# Antibody Fv variants against a BRCT domain-containing protein

The target was a BRCT domain-containing protein, represented by this sequence: MIVGVQGTSSFDDYKVFLRAMGVALSGMPENDEYFYIYSAGPAKVNAMVMEFVNVSEKGMKSRGKKIKMYKVAPSWIAENFSEINYFAFLSKPSESNSKLVSEAQLNNVEVGIFKY

The starting Fv, numbered sequentially along each chain, was: VH: EVQLVQSGAEVKKPGSSVKVSCKASGGIFSNHGISWVRQAPGQGLEWMGGITPTYDTTNYAQKFQGRVTITADESTSTAYMELSSLRSEDTAVYYCARGVGATIARLESWGQGTLVTVSS VL: NFMLTQPHSVSESPGKTVTISCTRSSGGDINPLVYWYQQRPGSAPTTVIYRANKRPSGVPDRFSGSIDSSSNSASLTISGLKTEDEADYYCQSVDLSTNNVVFGGGTKLTVL

This is the structural model for those sequences.
């Protein structure tokens, strides 16, 4: 399973981030061996993804599954929605959605919008 | 289903340029990535570059940077690849390939290939 | 710039199983953006595996793909080999920093 992630520079709520990861994991097929997160930043969100991967790696490995993170530019997400199963966007309630949210929808990629 | 139709075979002299066309028929062009891939006789596939017209982005393999130009004309649903300063080593079949959506990497529809022969 | 290394050739008898390796070197970890193409003589390539282990519609289930992080490699496995499987096979991946496409050198499969 390939998950795209993007947040805003003001997003800093790790509990909401974990809820986004929980929704993504709930969509992972039982037979899928990989849960890979392609994070388009910014740095705080990349750090949250890295922490989640580090904490989850041992539990995932015990089930024969792998979890990894890759840092990507936002433009990479836009050009590769055909390869992405789920896109999570993380922001404060007052912030506009990224262009990637509408682009994901146009490419029939399931989108989660997480505002807190 | 989209068909990609390429221009015909060409014979070129060293030092000249070639421009190969790739026309998409029966489908939308502008929201798909297009890659150019060549194959020298008896050799493997070599990616030259790609274009995603929707995002106006072009990527070139380092080996061809400065010699290759990839363009697209959305009004005619046609992509072009121009390779300059031709050498005998550039003798190959040149393919265009259309990606799934905007990607230039997941190649699902290939043109028939264009043989370019570079001989003195 | 990473490289993808494949064996130059492999051979096996009809009905047997063959595995073709694709090892990433010269930078970065293997990732699930791995695609496998089959090319018969005189024809353009066709996709047999996408995203490491998925089959396009119409590709037989005897074709399978996998990734091994410990060897930094991907593999194409063809079970129940048929003479029609005789072809060249290419792996392909993506450099995430440049969005550039990288092909492996190709593997000639002979079915004896």
């Amino acid at each position: 399973m390939i998950v795209g992630v993007q947040g805003t520079s003001s997003f800093d709520d790790y509990k909401v981030f974990l809820r986004a990861m929980g929704v993504a994991l709930s969509g992972m097929p039982e037979n899928d061996e990989y849960f890979y997160i392609y994070s388009a930043g910014p740095a705080k969100v990349n750090a949250m993804v890295m922490e989640f991967v580090n904490v989850s790696e041992k539990g995932m490995k015990s089930r024969g599954k792998k979890i990894k993170m890759y840092k990507v530019a936002p433009s990479w997400i836009a050009e590769n929605f055909s390869e992405i199963n789920y896109f999570a966007f993380l922001s404060k309630p007052s912030e506009s959605n990224s262009k990637l949210v509408s682009e994901a929808q146009l490419n029939n990629v399931e989108v989660g919008i997480f505002k807190y | 289903e989209v068909q990609l139709v390429q221009s015909g075979a060409e014979v070129k002299k060293p030092g000249s340029s070639v421009k190969v066309s790739c026309k998409a028929s029966g489908g939308i062009f502008s929201n798909h990535g297009i890659s150019w891939v060549r194959q020298a006789p008896g050799q493997g596939l070599e990616w030259m570059g790609g274009i995603t017209p929707t995002y106006d982005t072009t990527n070139y393999a380092q080996k061809f940077q400065g010699r290759v130009t990839i363009t697209a004309d959305e009004s005619t649903s046609t992509a072009y690849m121009e390779l300059s300063s031709l050498r005998s080593e550039d003798t190959a079949v040149y393919y265009c390939a259309r990606g799934v959506g905007a990607t230039i990497a997941r190649l699902e529809s290939w043109g028939q290939g264009t043989l370019v022969t570079v001989s003195s | 710039n990473f490289m993808l290394t494949q064996p130059h050739s492999v051979s096996e008898s009809p009905g047997k199983t063959v595995t073709i390796s694709c090892t990433r070197s010269s930078g970065g970890d293997i990732n699930p953006l791995v695609y496998w193409y089959q090319q018969r003589p005189g024809s353009a390539p066709t996709t047999v595996i996408y995203r490491a282990n998925k089959r396009p519609s119409g590709v037989p289930d005897r074709f399978s793909g996998s990734i091994d992080s410990s060897s930094n490699s991907a593999s194409l496995t063809i079970s129940g080999l048929k003479t029609e499987d005789e072809a060249d096979y290419y792996c392909q991946s993506v450099d995430l920093s440049t969005n550039n496409v990288v092909f492996g050198g190709g593997t000639k499969l002979t079915v004896l």

All structures, and all verdicts on whether a mutation strengthened, weakened or preserved binding, were computed rather than measured.

## Design 1: VH A105I

VH A105, in CDR-H3, had no persistent contact with the target. Benchmarked against the starting Fv, the A105I variant ranked higher for predicted binding and became the parent sequence.

The isoleucine rested against E83 on a target helix, suggesting that it filled space alanine could not reach. Elsewhere, VL L33 exchanged target E83 for I2, VH T103 gained packing against target N80, and VL N99 lost its hydrogen bond to target E79.

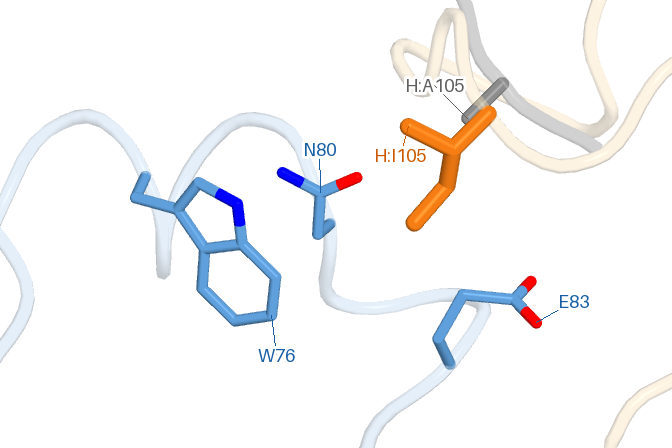
VH A105I is shown with the old side chain in gray, the new one in orange, and target W76, N80 and E83 in blue. These views use one predicted model apiece and draw its polar contacts as dashes; a bond that most other predictions lack is treated as absent in the text.

## Design 2: VL L33V

VL L33, in CDR-L1, lay against target I2, Y38 and W76. When L33V was introduced into the parent sequence, predicted binding declined.

Valine kept the aromatic contacts but lost I2, probably because it was too short to span this hydrophobic patch. Leucine was retained.

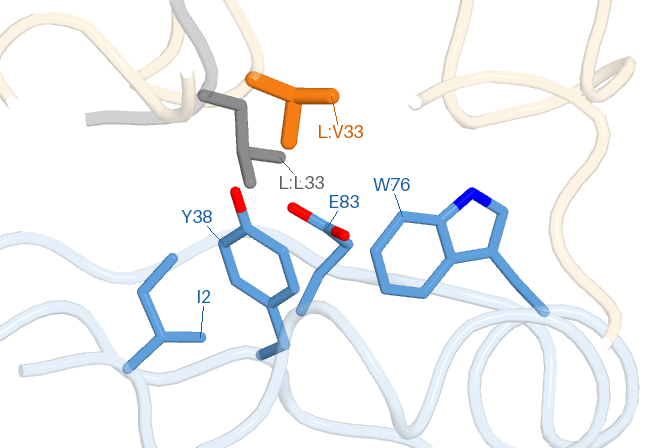
VL L33V is shown with target I2, Y38, W76 and E83.

## Design 3: VH T54R

VH T54, in CDR-H2, made no lasting target contact. The predicted consequence of T54R was improved binding.

Arginine formed a salt bridge with the target's helical E103, and neighboring VH Y55 gained a hydrogen bond to the same glutamate. The long, positive side chain apparently brought an additional acidic site within reach. The mutation was carried forward.

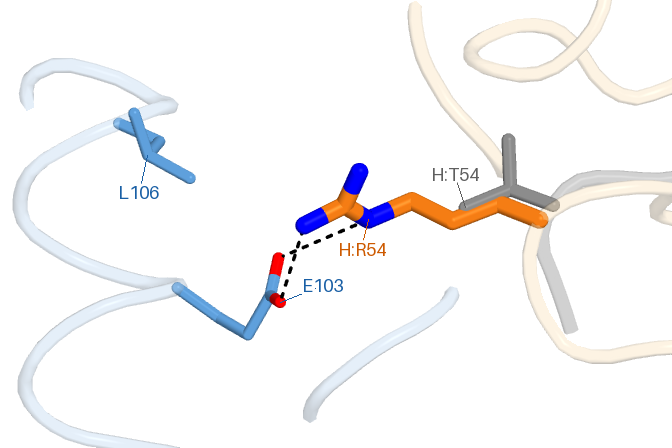
VH T54R is shown with target E103 and L106.

## Design 4: VL L33V

In the parent sequence, which now carried VH R54, VL L33 still touched target I2, Y38 and W76. Following L33V, the complex showed impaired binding in the prediction.

Valine again lost I2, suggesting that the new VH salt bridge had not lessened the value of leucine's reach. The mutation was dropped.

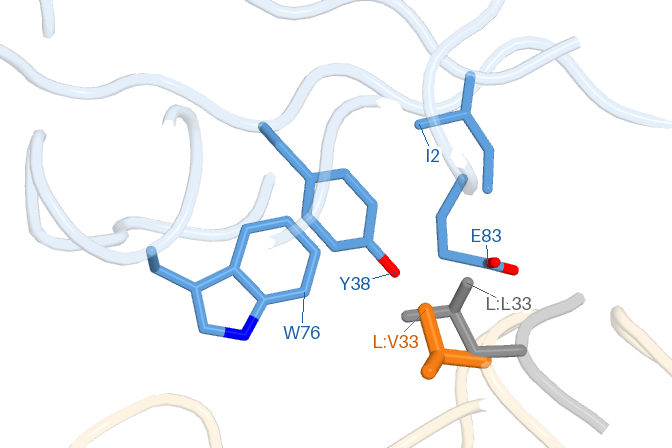
VL L33V is shown beside target I2, Y38, W76 and E83.

## Design 5: VH T103Y

VH T103, in CDR-H3, formed a backbone-to-backbone hydrogen bond with target E79 and also hydrogen-bonded to target N80. Compared with the parent sequence, the T103Y variant ranked far lower for predicted binding.

The complex could not be modelled reliably, so the new contacts were unknown. A bulky ring plausibly did not fit where the backbones approached so closely. Threonine stayed.

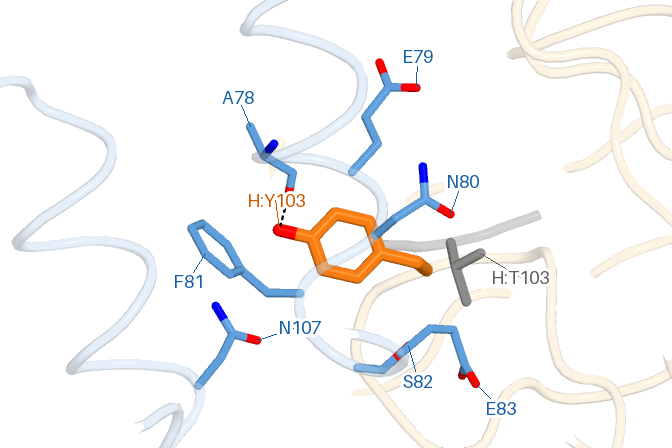
VH T103Y is shown with nearby target residues, including E79, N80, S82 and E83.

## Design 6: VH A102L and VL L96V

VH A102, in CDR-H3, touched target E79, while VL L96, in CDR-L3, met target Y38, Y70 and W76. When A102L and L96V were introduced together, predicted binding held roughly steady.

VH L102 kept the E79 contact, whereas VL V96 lost Y70. VH T52 also gained contact with target E79, and VH Y55 lost packing against target E103. The mutations may have been individually neutral or may have offset each other. Neither was kept.

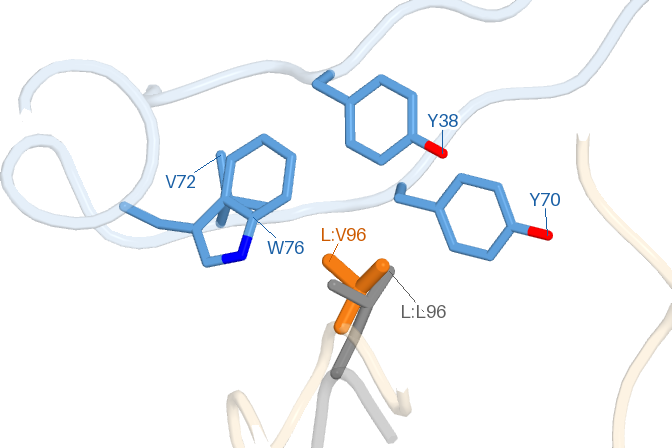
VL L96V is shown with target Y38, Y70, V72 and W76.

## Design 7: VH N31R and VH Y55F

VH N31, in CDR-H1, had no stable target contact. VH Y55, in CDR-H2, lay against target A78, E79 and E103 and hydrogen-bonded to E103. For N31R combined with Y55F, the computed result was stronger binding, and both entered the parent sequence.

VH R31 only grazed target L106, while VH F55 preserved the ring's packing without the hydrogen bond. These contacts did not explain the gain, and neither mutation was tested alone.

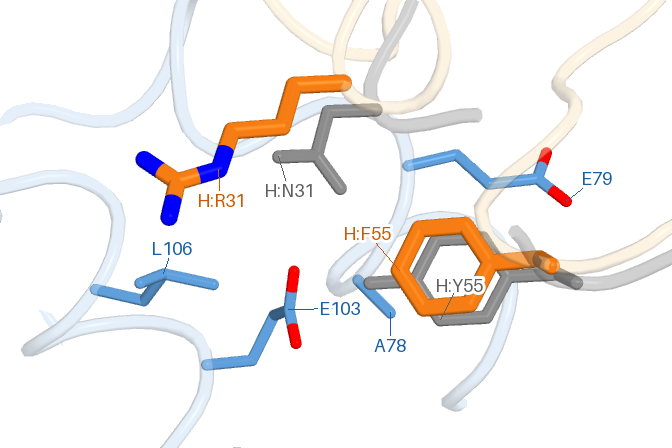
VH N31R and VH Y55F are shown with target A78, E79, E103 and L106.

## Design 8: VL N31H

VL N31, in CDR-L1, rested against the target's strand residues Y36 and Y70. Following N31H, predicted binding was essentially unchanged.

Histidine touched the same tyrosines, so its ring apparently offered little beyond what the amide already supplied. Asparagine was retained.

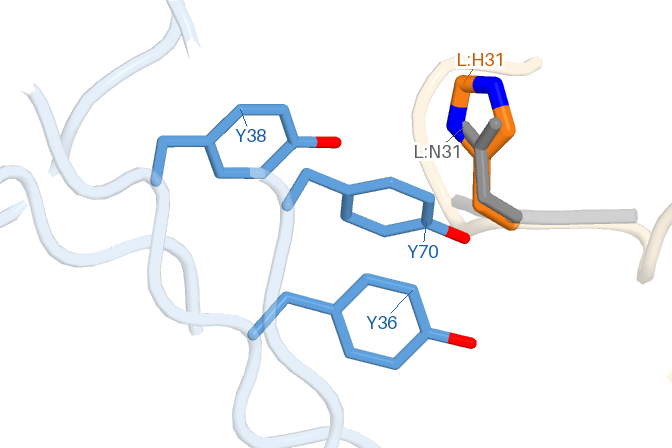
VL N31H is shown with target Y36, Y38 and Y70.

## Design 9: VL L33F

VL L33F placed an aromatic ring where leucine had contacted target I2, Y38 and W76. Against the parent sequence, the variant ranked far lower for predicted binding.

Phenylalanine kept Y38 and W76 but touched target E83 in place of I2. VL N31 lost target Y36, and VL Y35 lost its packing against E83. The ring probably fitted the patch poorly and disturbed its neighbors. Taken with the valine results, this suggested that shape mattered as well as hydrophobicity. Leucine stayed.

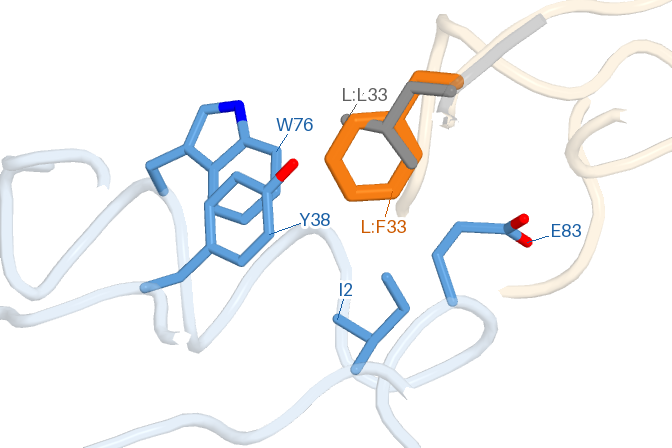
VL L33F is shown with target I2, Y38, W76 and E83.

## Design 10: VL Y35K

VL Y35, in CDR-L1, lay against target E83 and hydrogen-bonded to it. When Y35K was introduced into the parent sequence, modelled binding declined.

Lysine formed a salt bridge with E83, but VL R51 lost its own bridge to that residue. Other CDR-L1 contacts shifted, with gains at target Y70 and E83 and losses at I2 and Y36. The added charge may merely have competed for an already paired glutamate, at the cost of the ring's packing. The mutation was dropped.

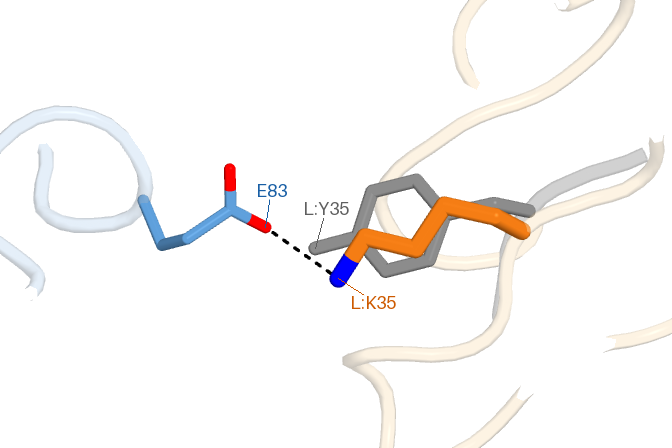
VL Y35K is shown with target E83.

## Design 11: VL D29Y and VL R51D

VL D29, in CDR-L1, formed a salt bridge with target K68. VL R51, in CDR-L2, lay against target E83, paired with its charge and hydrogen-bonded to the backbone of target S82. The predicted consequence of D29Y with R51D was much weaker binding.

VL Y29 scarcely reached K68, and VL D51 put a negative charge beside E83. VH V100 and VL Y35 also lost packing against target S82 and E83, respectively. Lost salt bridges and charge repulsion were likely causes, although each mutation's share was unknown. Neither was kept.

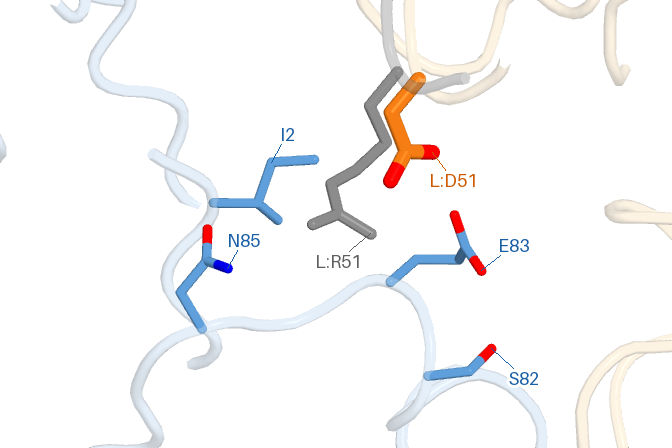
VL R51D is shown with target I2, S82, E83 and N85.

## Design 12: VH R106P and VL L33D

VH R106, in CDR-H3, rested against target E83 in a salt bridge, while VL L33 covered target I2, Y38 and W76. Following R106P and L33D, predicted binding was severely impaired.

No dependable binding geometry emerged. Proline could not supply the salt bridge and may have distorted the loop, while aspartate would have brought charge to a hydrophobic patch. Either could have been responsible, and both were discarded.

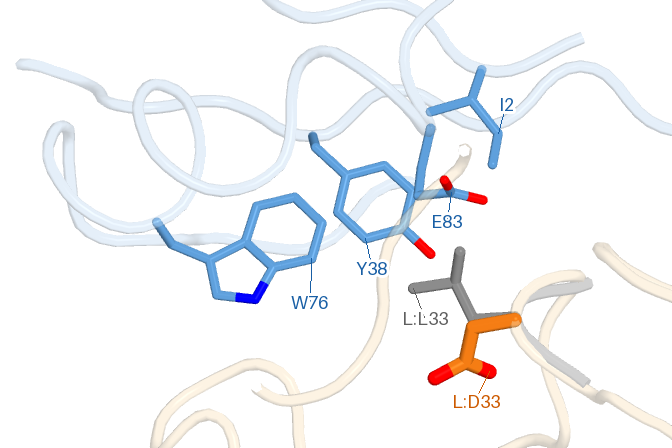
VL L33D is shown superimposed on the parent sequence's pose, with target I2, Y38, W76 and E83.

## Design 13: VH V100K

VH V100, in CDR-H3, touched target S82 and made a backbone hydrogen bond to it. Benchmarked against the parent sequence, the V100K variant ranked about equally for predicted binding.

Lysine preserved the same interactions. The position probably tolerated the change because its hydrogen bond did not require a particular side chain. Valine was retained.

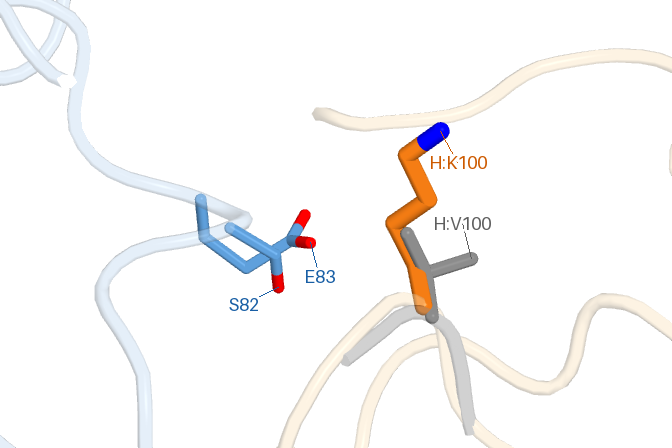
VH V100K is shown with target S82 and E83.

## Design 14: VH R54F and VL N99M

VH R54 formed the salt bridge with target E103, and VL N99, in CDR-L3, hydrogen-bonded to target W76. When R54F and N99M were introduced together, computed binding declined.

VH F54 found no consistent partner, and VL M99 lay against W76 without the hydrogen bond. Loss of the salt bridge was a plausible cause, in keeping with design 3, but the mutations were not tested separately. Neither was carried forward.

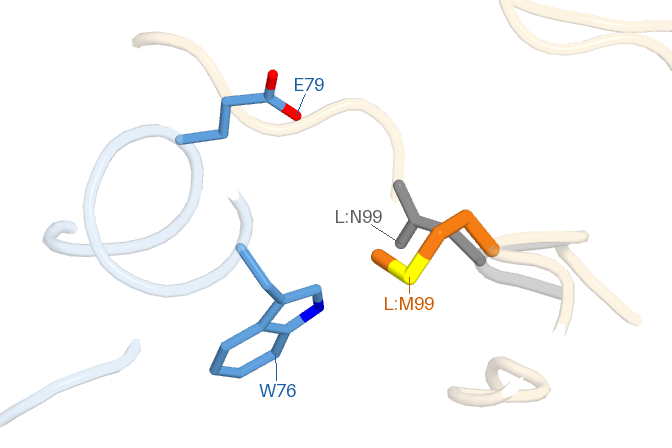
VL N99M is shown with target W76 and E79.

## Design 15: VH T103Y

VH T103Y was introduced into the current parent sequence, where threonine still bonded to the backbone of target E79 and both touched and hydrogen-bonded to target N80. The predicted consequence was far weaker binding.

As in design 5, the Fv could not be placed with confidence, again consistent with too little room for tyrosine. Threonine stayed.

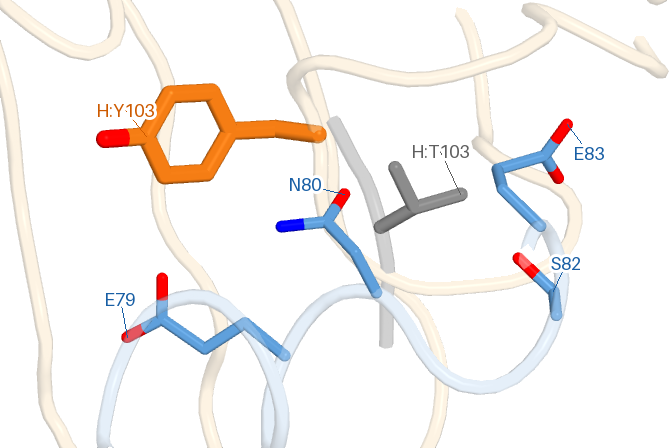
VH T103Y is shown superimposed on the parent sequence's pose, with target E79, N80, S82 and E83.

## The final Fv and what the predictions favored

The best design overall combined VH N31R, T54R, Y55F and A105I with an unchanged VL. Its interface was modelled with confidence, and it ranked far above the starting Fv for predicted binding.

Its sequence was: VH: EVQLVQSGAEVKKPGSSVKVSCKASGGIFSRHGISWVRQAPGQGLEWMGGITPRFDTTNYAQKFQGRVTITADESTSTAYMELSSLRSEDTAVYYCARGVGATIIRLESWGQGTLVTVSS VL: NFMLTQPHSVSESPGKTVTISCTRSSGGDINPLVYWYQQRPGSAPTTVIYRANKRPSGVPDRFSGSIDSSSNSASLTISGLKTEDEADYYCQSVDLSTNNVVFGGGTKLTVL

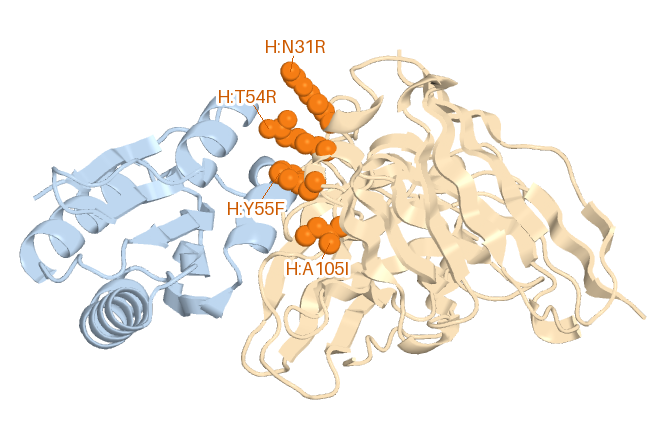
The final complex is shown with the target in pale blue, the Fv in pale orange, and side chains that differ from the start as orange spheres.

On the target's acidic helices, the predictions favored arginines at VH 106 and VL 51 for target E83, and at VH 54 for target E103. Close packing accompanied these charges: VH I105 and VL Y35 lay against E83, and an aromatic ring at VH 55 covered target A78, E79 and E103. The small, polar VH T103 suited the close approach to target E79 and N80.

On the hydrophobic patch formed by target I2, Y38 and W76, the predictions preferred leucine at VL 33 to either valine or phenylalanine. VL L96 added packing against the target's aromatic residues, and the acidic VL D29 paired with target K68. VH 100 and VL 31 tolerated the substitutions tried.

The predictions disfavored tyrosine at VH 103 and lysine at VL 35, despite the latter's complementary charge. On the less direct evidence of paired mutations, they also argued against removing established salt bridges, putting proline at VH 106, or placing acidic side chains beside target E83 or on the hydrophobic patch.